# Reading a nanobody interface with an SCP domain protein, one substitution at a time

The target was an SCP domain-containing protein from Paracoccus, possibly one domain of it: MVLGAFLGFLAAPALADEGARISTKSVSGNAVRSGTVTCYQTSMRENEAAVRATNATRQARGLSPLKPNPDLAAAAARHACDMAKRGVMSHNGSKSKGPMQRLKKEGYRPSIAAENIAAGPWGQDRVLVEWARSSGHLANILIPQVRHYGIGKAVGADGKTVYWAAVYSAPR

The starting binder was a 113-residue nanobody: DVQLVESGGGLVQPGGSLRLSCAASESTFSTSVWAWYRQGPGEQRELVAVINSNGYTWYADSVKGRFTISRDNAKNMVYLLMSNLRPEDTAVYYCNRLDAKPWGQGTQVTVSS

In silico complex, binder last:
């Protein structure tokens, strides 16, 4: 993909194989000049803002709005943190195979789970727009059966790459 | 059936503190998401604080930094420590699982000089 300075918002599809093309050296704890990863607990306000933007897209298509949910937010935040620590974009976590397992670990009982991920030097508003513009990510946003939403972020060791995860689900 | 008993409310001066308690008879207490809500005079019930089973917390902006939600899974108790209380915190406070019904009777908090 593009190497170099400019621009590379990389929004990943819902399933495996998306990817921020993190520099090939970002995988390890051997990164030169690496700082510490910054992991966030995304706030109620941040999750409400994210769900509002997501619901604009859903309501335009006649779908029911989602509600922000702290289990989904926690799962999303932990996965964003995991991706940032490893310097990779994947729906697989270091200790999980996807959003379904991560939700179960939070005590949520999911009937369905989907996830959008992204990495790049972008804030929340930009990431939400880019997911809505990408057919694979939009498909997750438009799943009729989902009821709940959560978003999380973490900053990689370079202090510049923000890893995002959004989780869509409904309880059993 | 879920039984919810809120307690610890009262009359307090501005700047004061209160600790609310919620006794919940819920078999899934330790795996549930618990919340405090409040309803002021003539207002809709609003979410104030949330805690999930792993200790992840959310707060409404109006109380962030002043209120602390906590839980004791061994005692099936949820707490709300309220500090630096203001007159606009005057309300009936309710606990419940997030987005659940029915409601308990609540506990009245009145902040007035």
């Amino acid at each position: 993909m593009v190497l170099g300075a400019f621009l590379g918002f990389l929004a990943a599809p819902a399933l495996a194989d998306e990817g921020a093309r993190i520099s090939t050296k970002s995988v390890s704890g051997n990164a030169v000049r690496s700082g510490t990863v910054t992991c966030y607990q995304t706030s109620m306000r941040e999750n409400e803002a994210a769900v509002r933007a997501t619901n604009a897209t859903r309501q335009a298509r006649g779908l029911s709005p989602l509600k922000p949910n702290p289990d989904l937010a926690a799962a999303a935040a932990r996965h964003a943190c995991d991706m940032a620590k490893r310097g990779v974009m994947s729906h697989n976590g270091s200790k999980s195979k996807g959003p379904m397992q991560r939700l179960k670990k939070e005590g949520y009982r999911p009937s369905i789970a989907a996830e959008n991920i992204a990495a790049g030097p972008w804030g929340q508003d930009r990431v939400l727009v880019e997911w809505a513009r990408s057919s694979g990510h939009l498909a997750n946003i438009l799943i009729p059966q989902v009821r709940h939403y959560g978003i999380g972020k973490a900053v990689g060791a370079d202090g510049k790459t923000v890893y995002w995860a959004a989780v869509y689900s409904a309880p059993r | 059936d879920v039984q919810l008993v809120e307690s610890g409310g009262g009359l307090v001066q501005p700047g004061g503190s209160l600790r609310l308690s919620c006794a919940a008879s819920e078999s899934t207490f330790s795996t549930s998401v618990w919340a405090w809500y409040r309803q002021g005079p003539g207002e809709q019930r609003e979410l104030v604080a949330v805690i999930n089973s792993n200790g992840y917390t959310w707060y409404a902006d109006s109380v962030k930094g002043r209120f602390t939600i906590s839980r004791d899974n061994a005692k099936n108790m949820v707490y709300l420590l309220m500090s630096n209380l203001r007159p606009e915190d005057t309300a009936v406070y309710y606990c419940n699982r997030l987005d659940a019904k029915p409601w308990g009777q609540g506990t009245q908090v009145t902040v007035s000089s």

The site combined target loops (Q41 to S43, K67 to N69) with neighboring helices. The nonpolar M44, P70, A73 and A74 lay among the charged R45, K67, D71, K105 and E106. The nanobody met this surface with CDR2, parts of CDR1 and CDR3, and some framework residues. Numbering is sequential along each chain and follows no antibody scheme.

All structures and outcomes were computed, with each substitution judged from a predicted complex and nothing measured. Each candidate was compared with the parent sequence, meaning the best design up to that point.

## 1. D99H

D99H, in CDR3, ranked far lower than the parent sequence. The binder's aspartate had formed a salt bridge with target K67, whereas the histidine candidate could not be placed reliably on the target. Histidine is bulkier and lacks the negative charge, so it probably made a poor partner for the lysine.

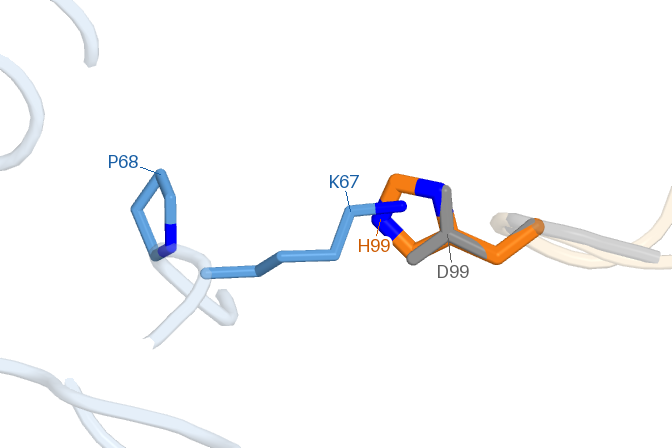
D99H laid onto the parent's pose near target K67 and P68, with the old side chain gray, the new one orange and target residues blue. Throughout, dashed lines are the polar contacts of just the one model drawn; the discussion ignores those that don't recur across predictions.

## 2. T31D

With T31D, in CDR1, predicted binding was reduced. The threonine had only grazed target G107, and the aspartate made no consistent contact. Binder Y56 also lost its contact with target P70. A charge without a partner may have been unhelpful here, though the contacts did not establish a cause.

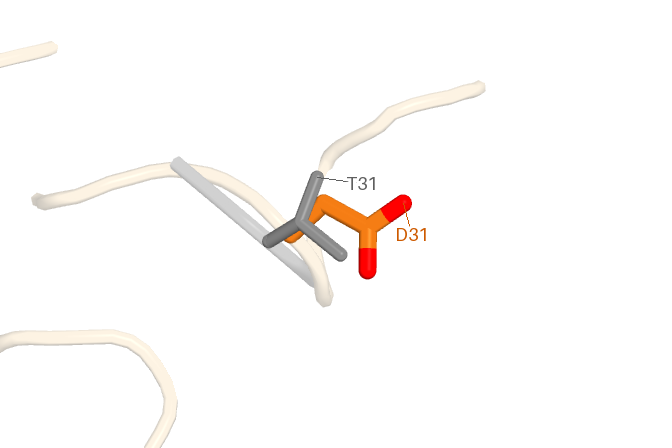
T31D, with no target residue close enough to be drawn.

## 3. S53G

S53G, in CDR2, improved the modelled interface and became the parent sequence. The serine had hydrogen-bonded to the backbone of target E106, which the glycine merely brushed. Losing a bond does not explain a gain, but glycine allows backbone angles that other residues resist and may have let the loop settle more comfortably.

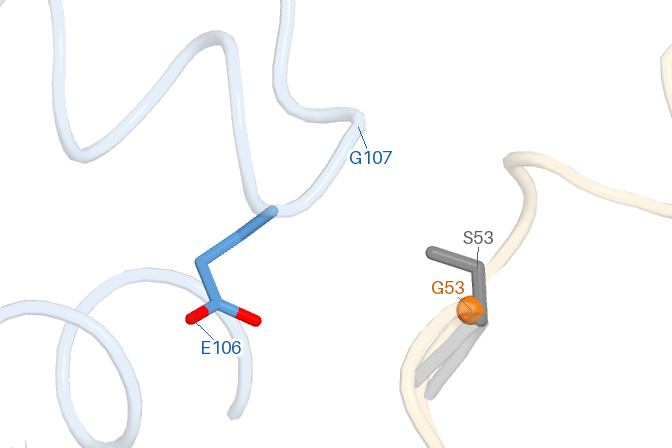
S53G beside target E106 and G107.

## 4. Y56H

The candidate carrying Y56H, in CDR2, ranked lower. The tyrosine had rested against target Q41, P70, A73 and A74 and hydrogen-bonded to the backbone and side chain of T42. Histidine retained Q41, A74 and the side-chain bond, but lost P70, A73 and the backbone bond. Binder W58 also switched its hydrogen bond from the backbone of T42 to the side chain. A polar ring seemed a poor match for this largely nonpolar patch.

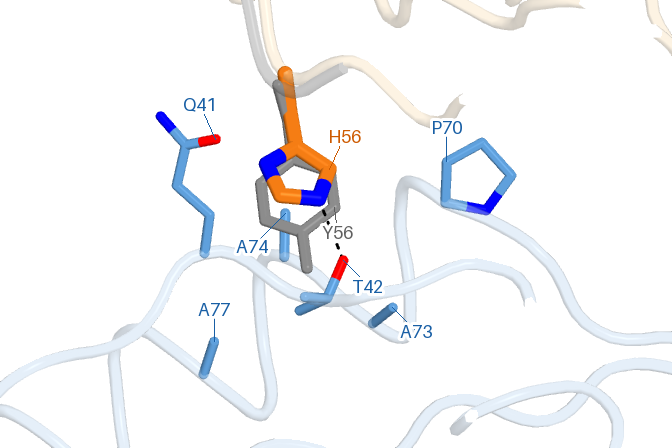
Y56H among target Q41, T42, P70, A73, A74 and A77.

## 5. V33W

V33W, in CDR1, sharply reduced predicted binding. The binder's valine had sat against target P70, and with tryptophan no dependable binding arrangement emerged. Both residues are hydrophobic, so the likely difficulty was fitting a large double ring into a space suited to valine.

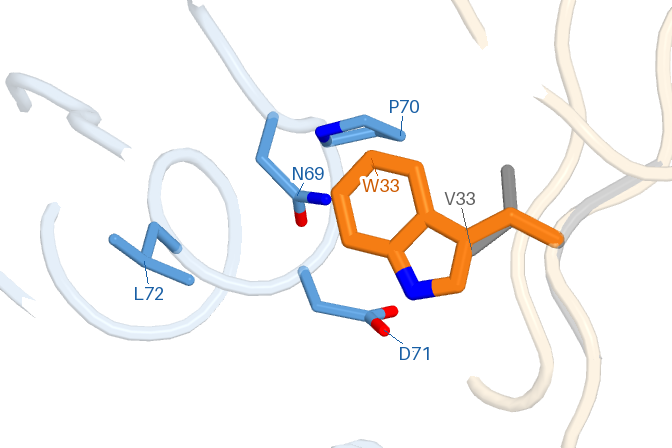
V33W laid onto the parent's pose near target N69, P70, D71 and L72.

## 6. W58Y

With W58Y, in CDR2, the modelled interface deteriorated severely. The tryptophan had hydrogen-bonded to the backbone of target T42 while lying against S43, M44, N47, P68, N69, P70 and A73. The tyrosine candidate's position on the target was uncertain. Although also aromatic, tyrosine has a smaller ring and a differently placed hydrogen-bond donor, and probably could not bridge these two stretches of the target as well.

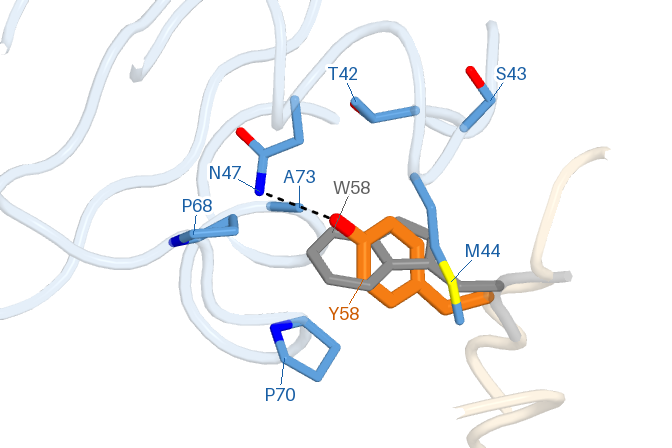
W58Y among target T42, S43, M44, N47, P68, P70 and A73.

## 7. Y56L

Y56L ranked higher and joined S53G in the parent sequence. Leucine kept the contacts with target Q41 and A74, but gave up P70, A73 and the hydrogen bonds to T42. Binder N52 now leaned on target P70, and binder D99 on K67. Meanwhile, binder N52 lost its bond to target E106, N54 its bond to the K105 backbone, and L98 its contact with P70.

The tyrosine's hydrogen bonds were evidently dispensable. Set beside the histidine result, this suggested that nonpolar character mattered more here, although the surrounding shifts may have contributed.

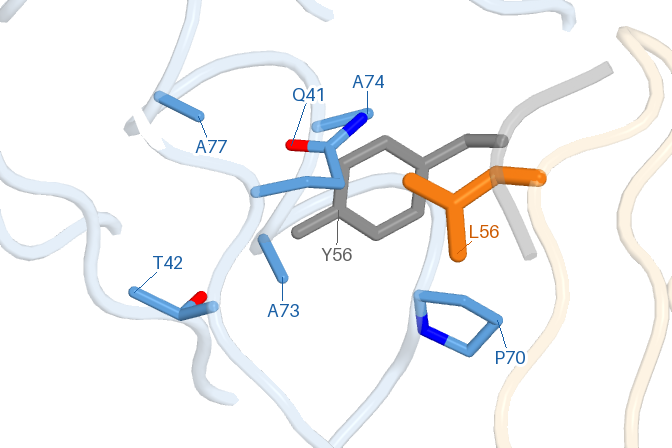
Y56L among target Q41, T42, P70, A73, A74 and A77.

## 8. T31S

T31S left predicted binding essentially unchanged, and the parent sequence was kept. Serine, like threonine, only skimmed target G107. Removing a methyl group at the rim apparently mattered little, in contrast to adding aspartate's charge.

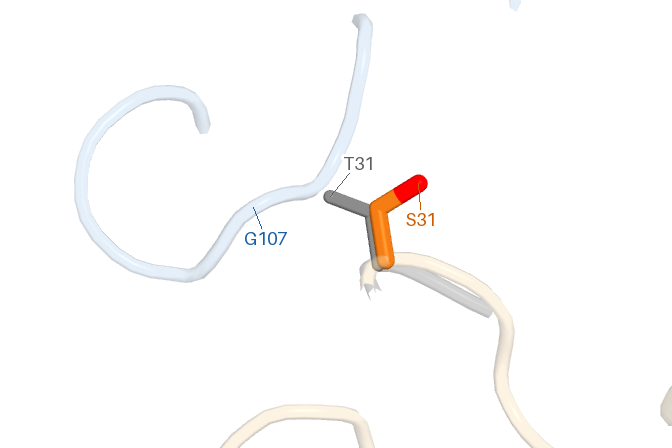
T31S beside target G107.

## 9. N54Y

N54Y, in CDR2, ranked much lower. The asparagine had hydrogen-bonded to the backbone and side chain of target E106, while the tyrosine candidate yielded no trustworthy complex. A rigid aromatic ring may have been unable to fit this polar edge and preserve those bonds.

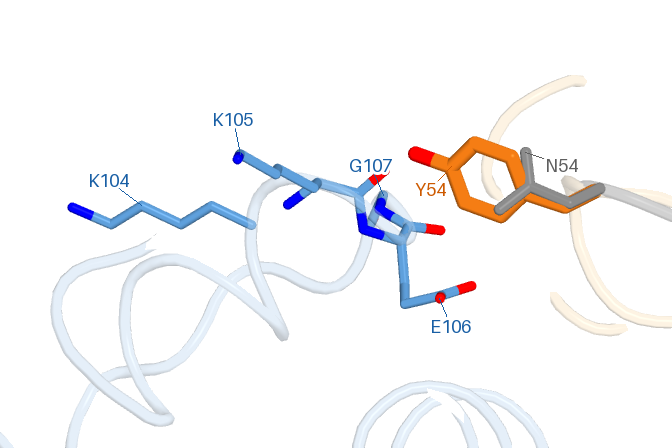
N54Y laid onto the parent's pose near target K104, K105, E106 and G107.

## 10. N54R

Predicted binding improved with N54R, which was carried into the parent sequence. In place of asparagine's hydrogen bonds, arginine lay along target E106, formed a salt bridge with it and hydrogen-bonded to the K105 backbone. Binder L98 also regained target P70.

The new positive charge sat close to target R78, but the favorable interactions apparently outweighed any repulsion. Arginine is large too, so tyrosine's difficulty was probably shape or chemistry more than size alone.

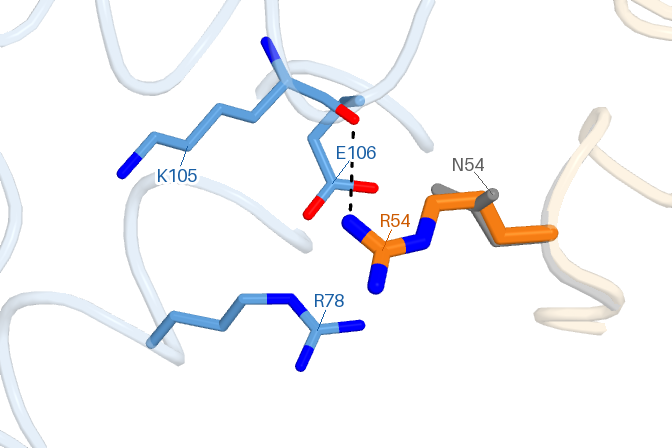
N54R with target R78, K105 and E106.

## 11. L56F

L56F ranked about level with the parent sequence, so leucine stayed. Phenylalanine added target P70 and A73 to the existing Q41 and A74 contacts. Elsewhere, binder N52 traded target P70 for a hydrogen bond to E106, and binder D99 gained a salt bridge with K67. Binder R54 touched R78 but lost its bond to the K105 backbone, and binder D61 no longer nestled against R45. These changes may have offset one another, leaving either nonpolar side chain about equally suitable.

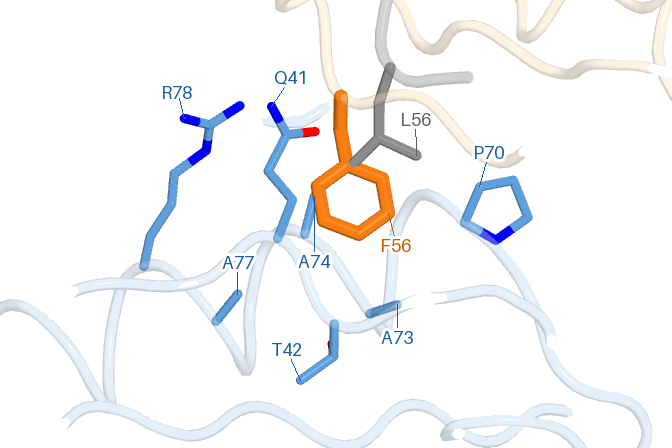
L56F among target Q41, T42, P70, A73, A74, A77 and R78.

## 12. W58Q

W58Q caused a large drop in predicted binding. Glutamine preserved the hydrogen bond to the backbone of target T42 and still reached M44 and P70, but lost S43, N47, P68, N69 and A73. Binder N52 also lost target P70. Together with W58Y, this pointed to tryptophan's broad surface as the important feature, since the hydrogen bond alone was insufficient.

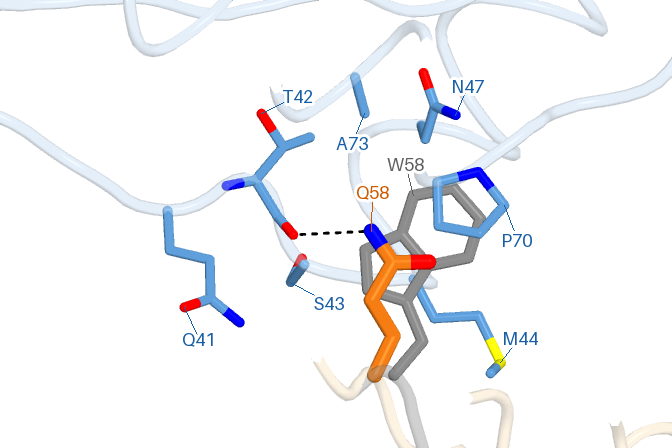
W58Q among target Q41, T42, S43, M44, N47, P70 and A73.

## 13. Y59S

The modelled interface deteriorated markedly with Y59S, in CDR2. Both tyrosine and serine made only glancing contact with target M44, so the contacts did not explain the result. The tyrosine may have supported the nanobody's own structure beside W58.

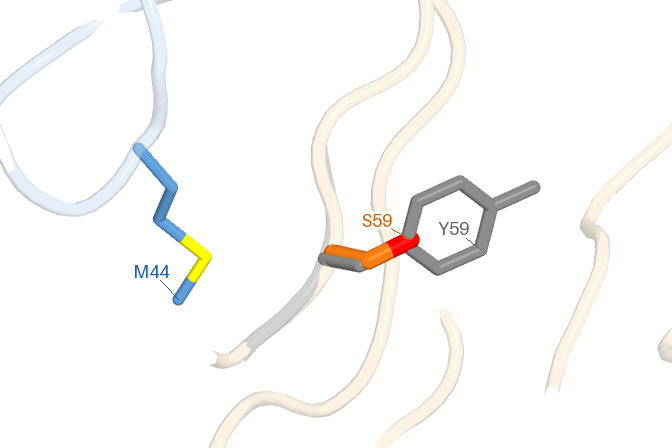
Y59S near target M44.

## 14. T57P

T57P, in CDR2, ranked lower. The threonine's backbone had hydrogen-bonded to target Q41, and proline held no lasting contact. Binder L56 also lost target A74, and binder L98 lost P70. Proline lacks a backbone NH and restricts the chain's shape, either of which could have disturbed this segment.

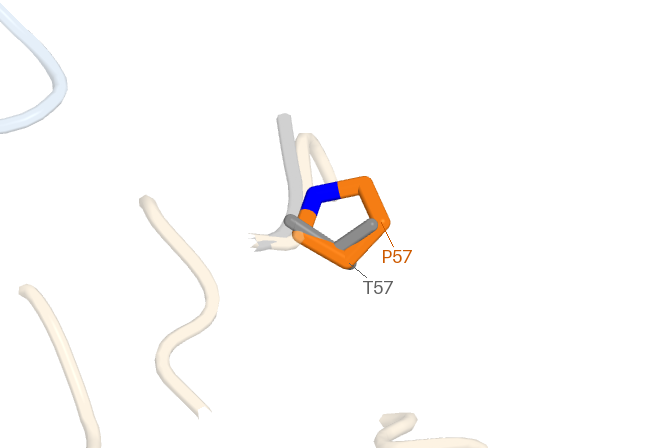
T57P, with no target residue near enough to be drawn.

## 15. Y59K

Y59K greatly reduced predicted binding. Lysine, like the tyrosine, just brushed target M44, while binder D61 lost its close fit against target R45. These small differences hardly accounted for the drop. With serine also ranking far lower, a structural role for the tyrosine ring seemed plausible.

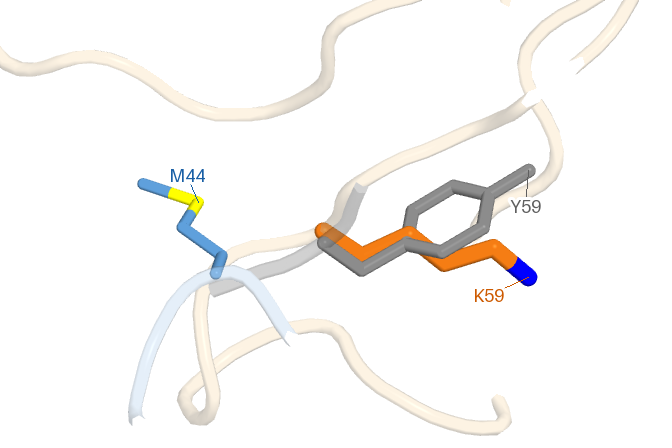
Y59K near target M44.

## 16. L98G

With L98G, in CDR3, the candidate ranked far lower. The leucine had rested against target P70, and glycine made no steady contact in its place. Removing the side chain probably left the proline less well covered and may also have loosened CDR3.

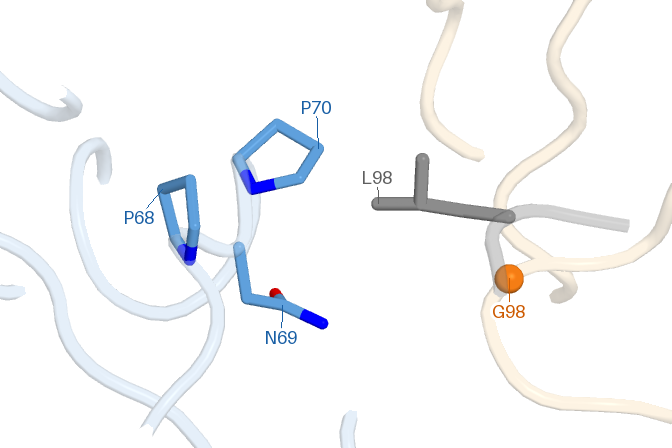
L98G near target P68, N69 and P70.

## The resulting design

The best design carried S53G + N54R + Y56L and ranked far higher than the start, with a confidently predicted interface: DVQLVESGGGLVQPGGSLRLSCAASESTFSTSVWAWYRQGPGEQRELVAVINGRGLTWYADSVKGRFTISRDNAKNMVYLLMSNLRPEDTAVYYCNRLDAKPWGQGTQVTVSS

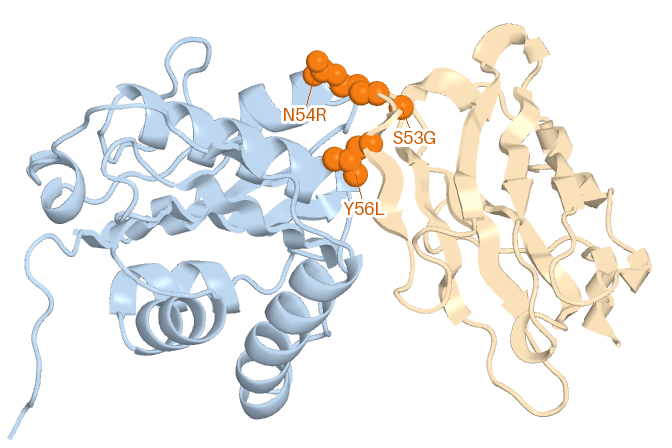
The whole final complex, with the target pale blue, the binder pale orange and the side chains that differ from the start as orange spheres.

## What the predictions favored

The predictions favored a close nonpolar fit around target P70. Binder W58 spanned from there to the T42–N47 stretch, and neither tyrosine nor glutamine could replace it. Compact V33 and hydrophobic L98 also met the proline. Binder V50 and N52 at P70, L47 at M44 and D61 at R45 completed the interface but were never varied.

At the edges, the preferred binder residues were leucine or phenylalanine at 56 against target Q41 and A74, arginine at 54 beside E106, and aspartate at 99 near K67. Glycine suited position 53, and a small neutral residue suited 31. Y59 was worth keeping despite its slight contact, as was T57 with its backbone bond to target Q41.

The changes to avoid in the binder were extra bulk at 33, a smaller side chain at 58, 59 or 98, aspartate at 31, tyrosine at 54, proline at 57, and histidine at 56 or 99.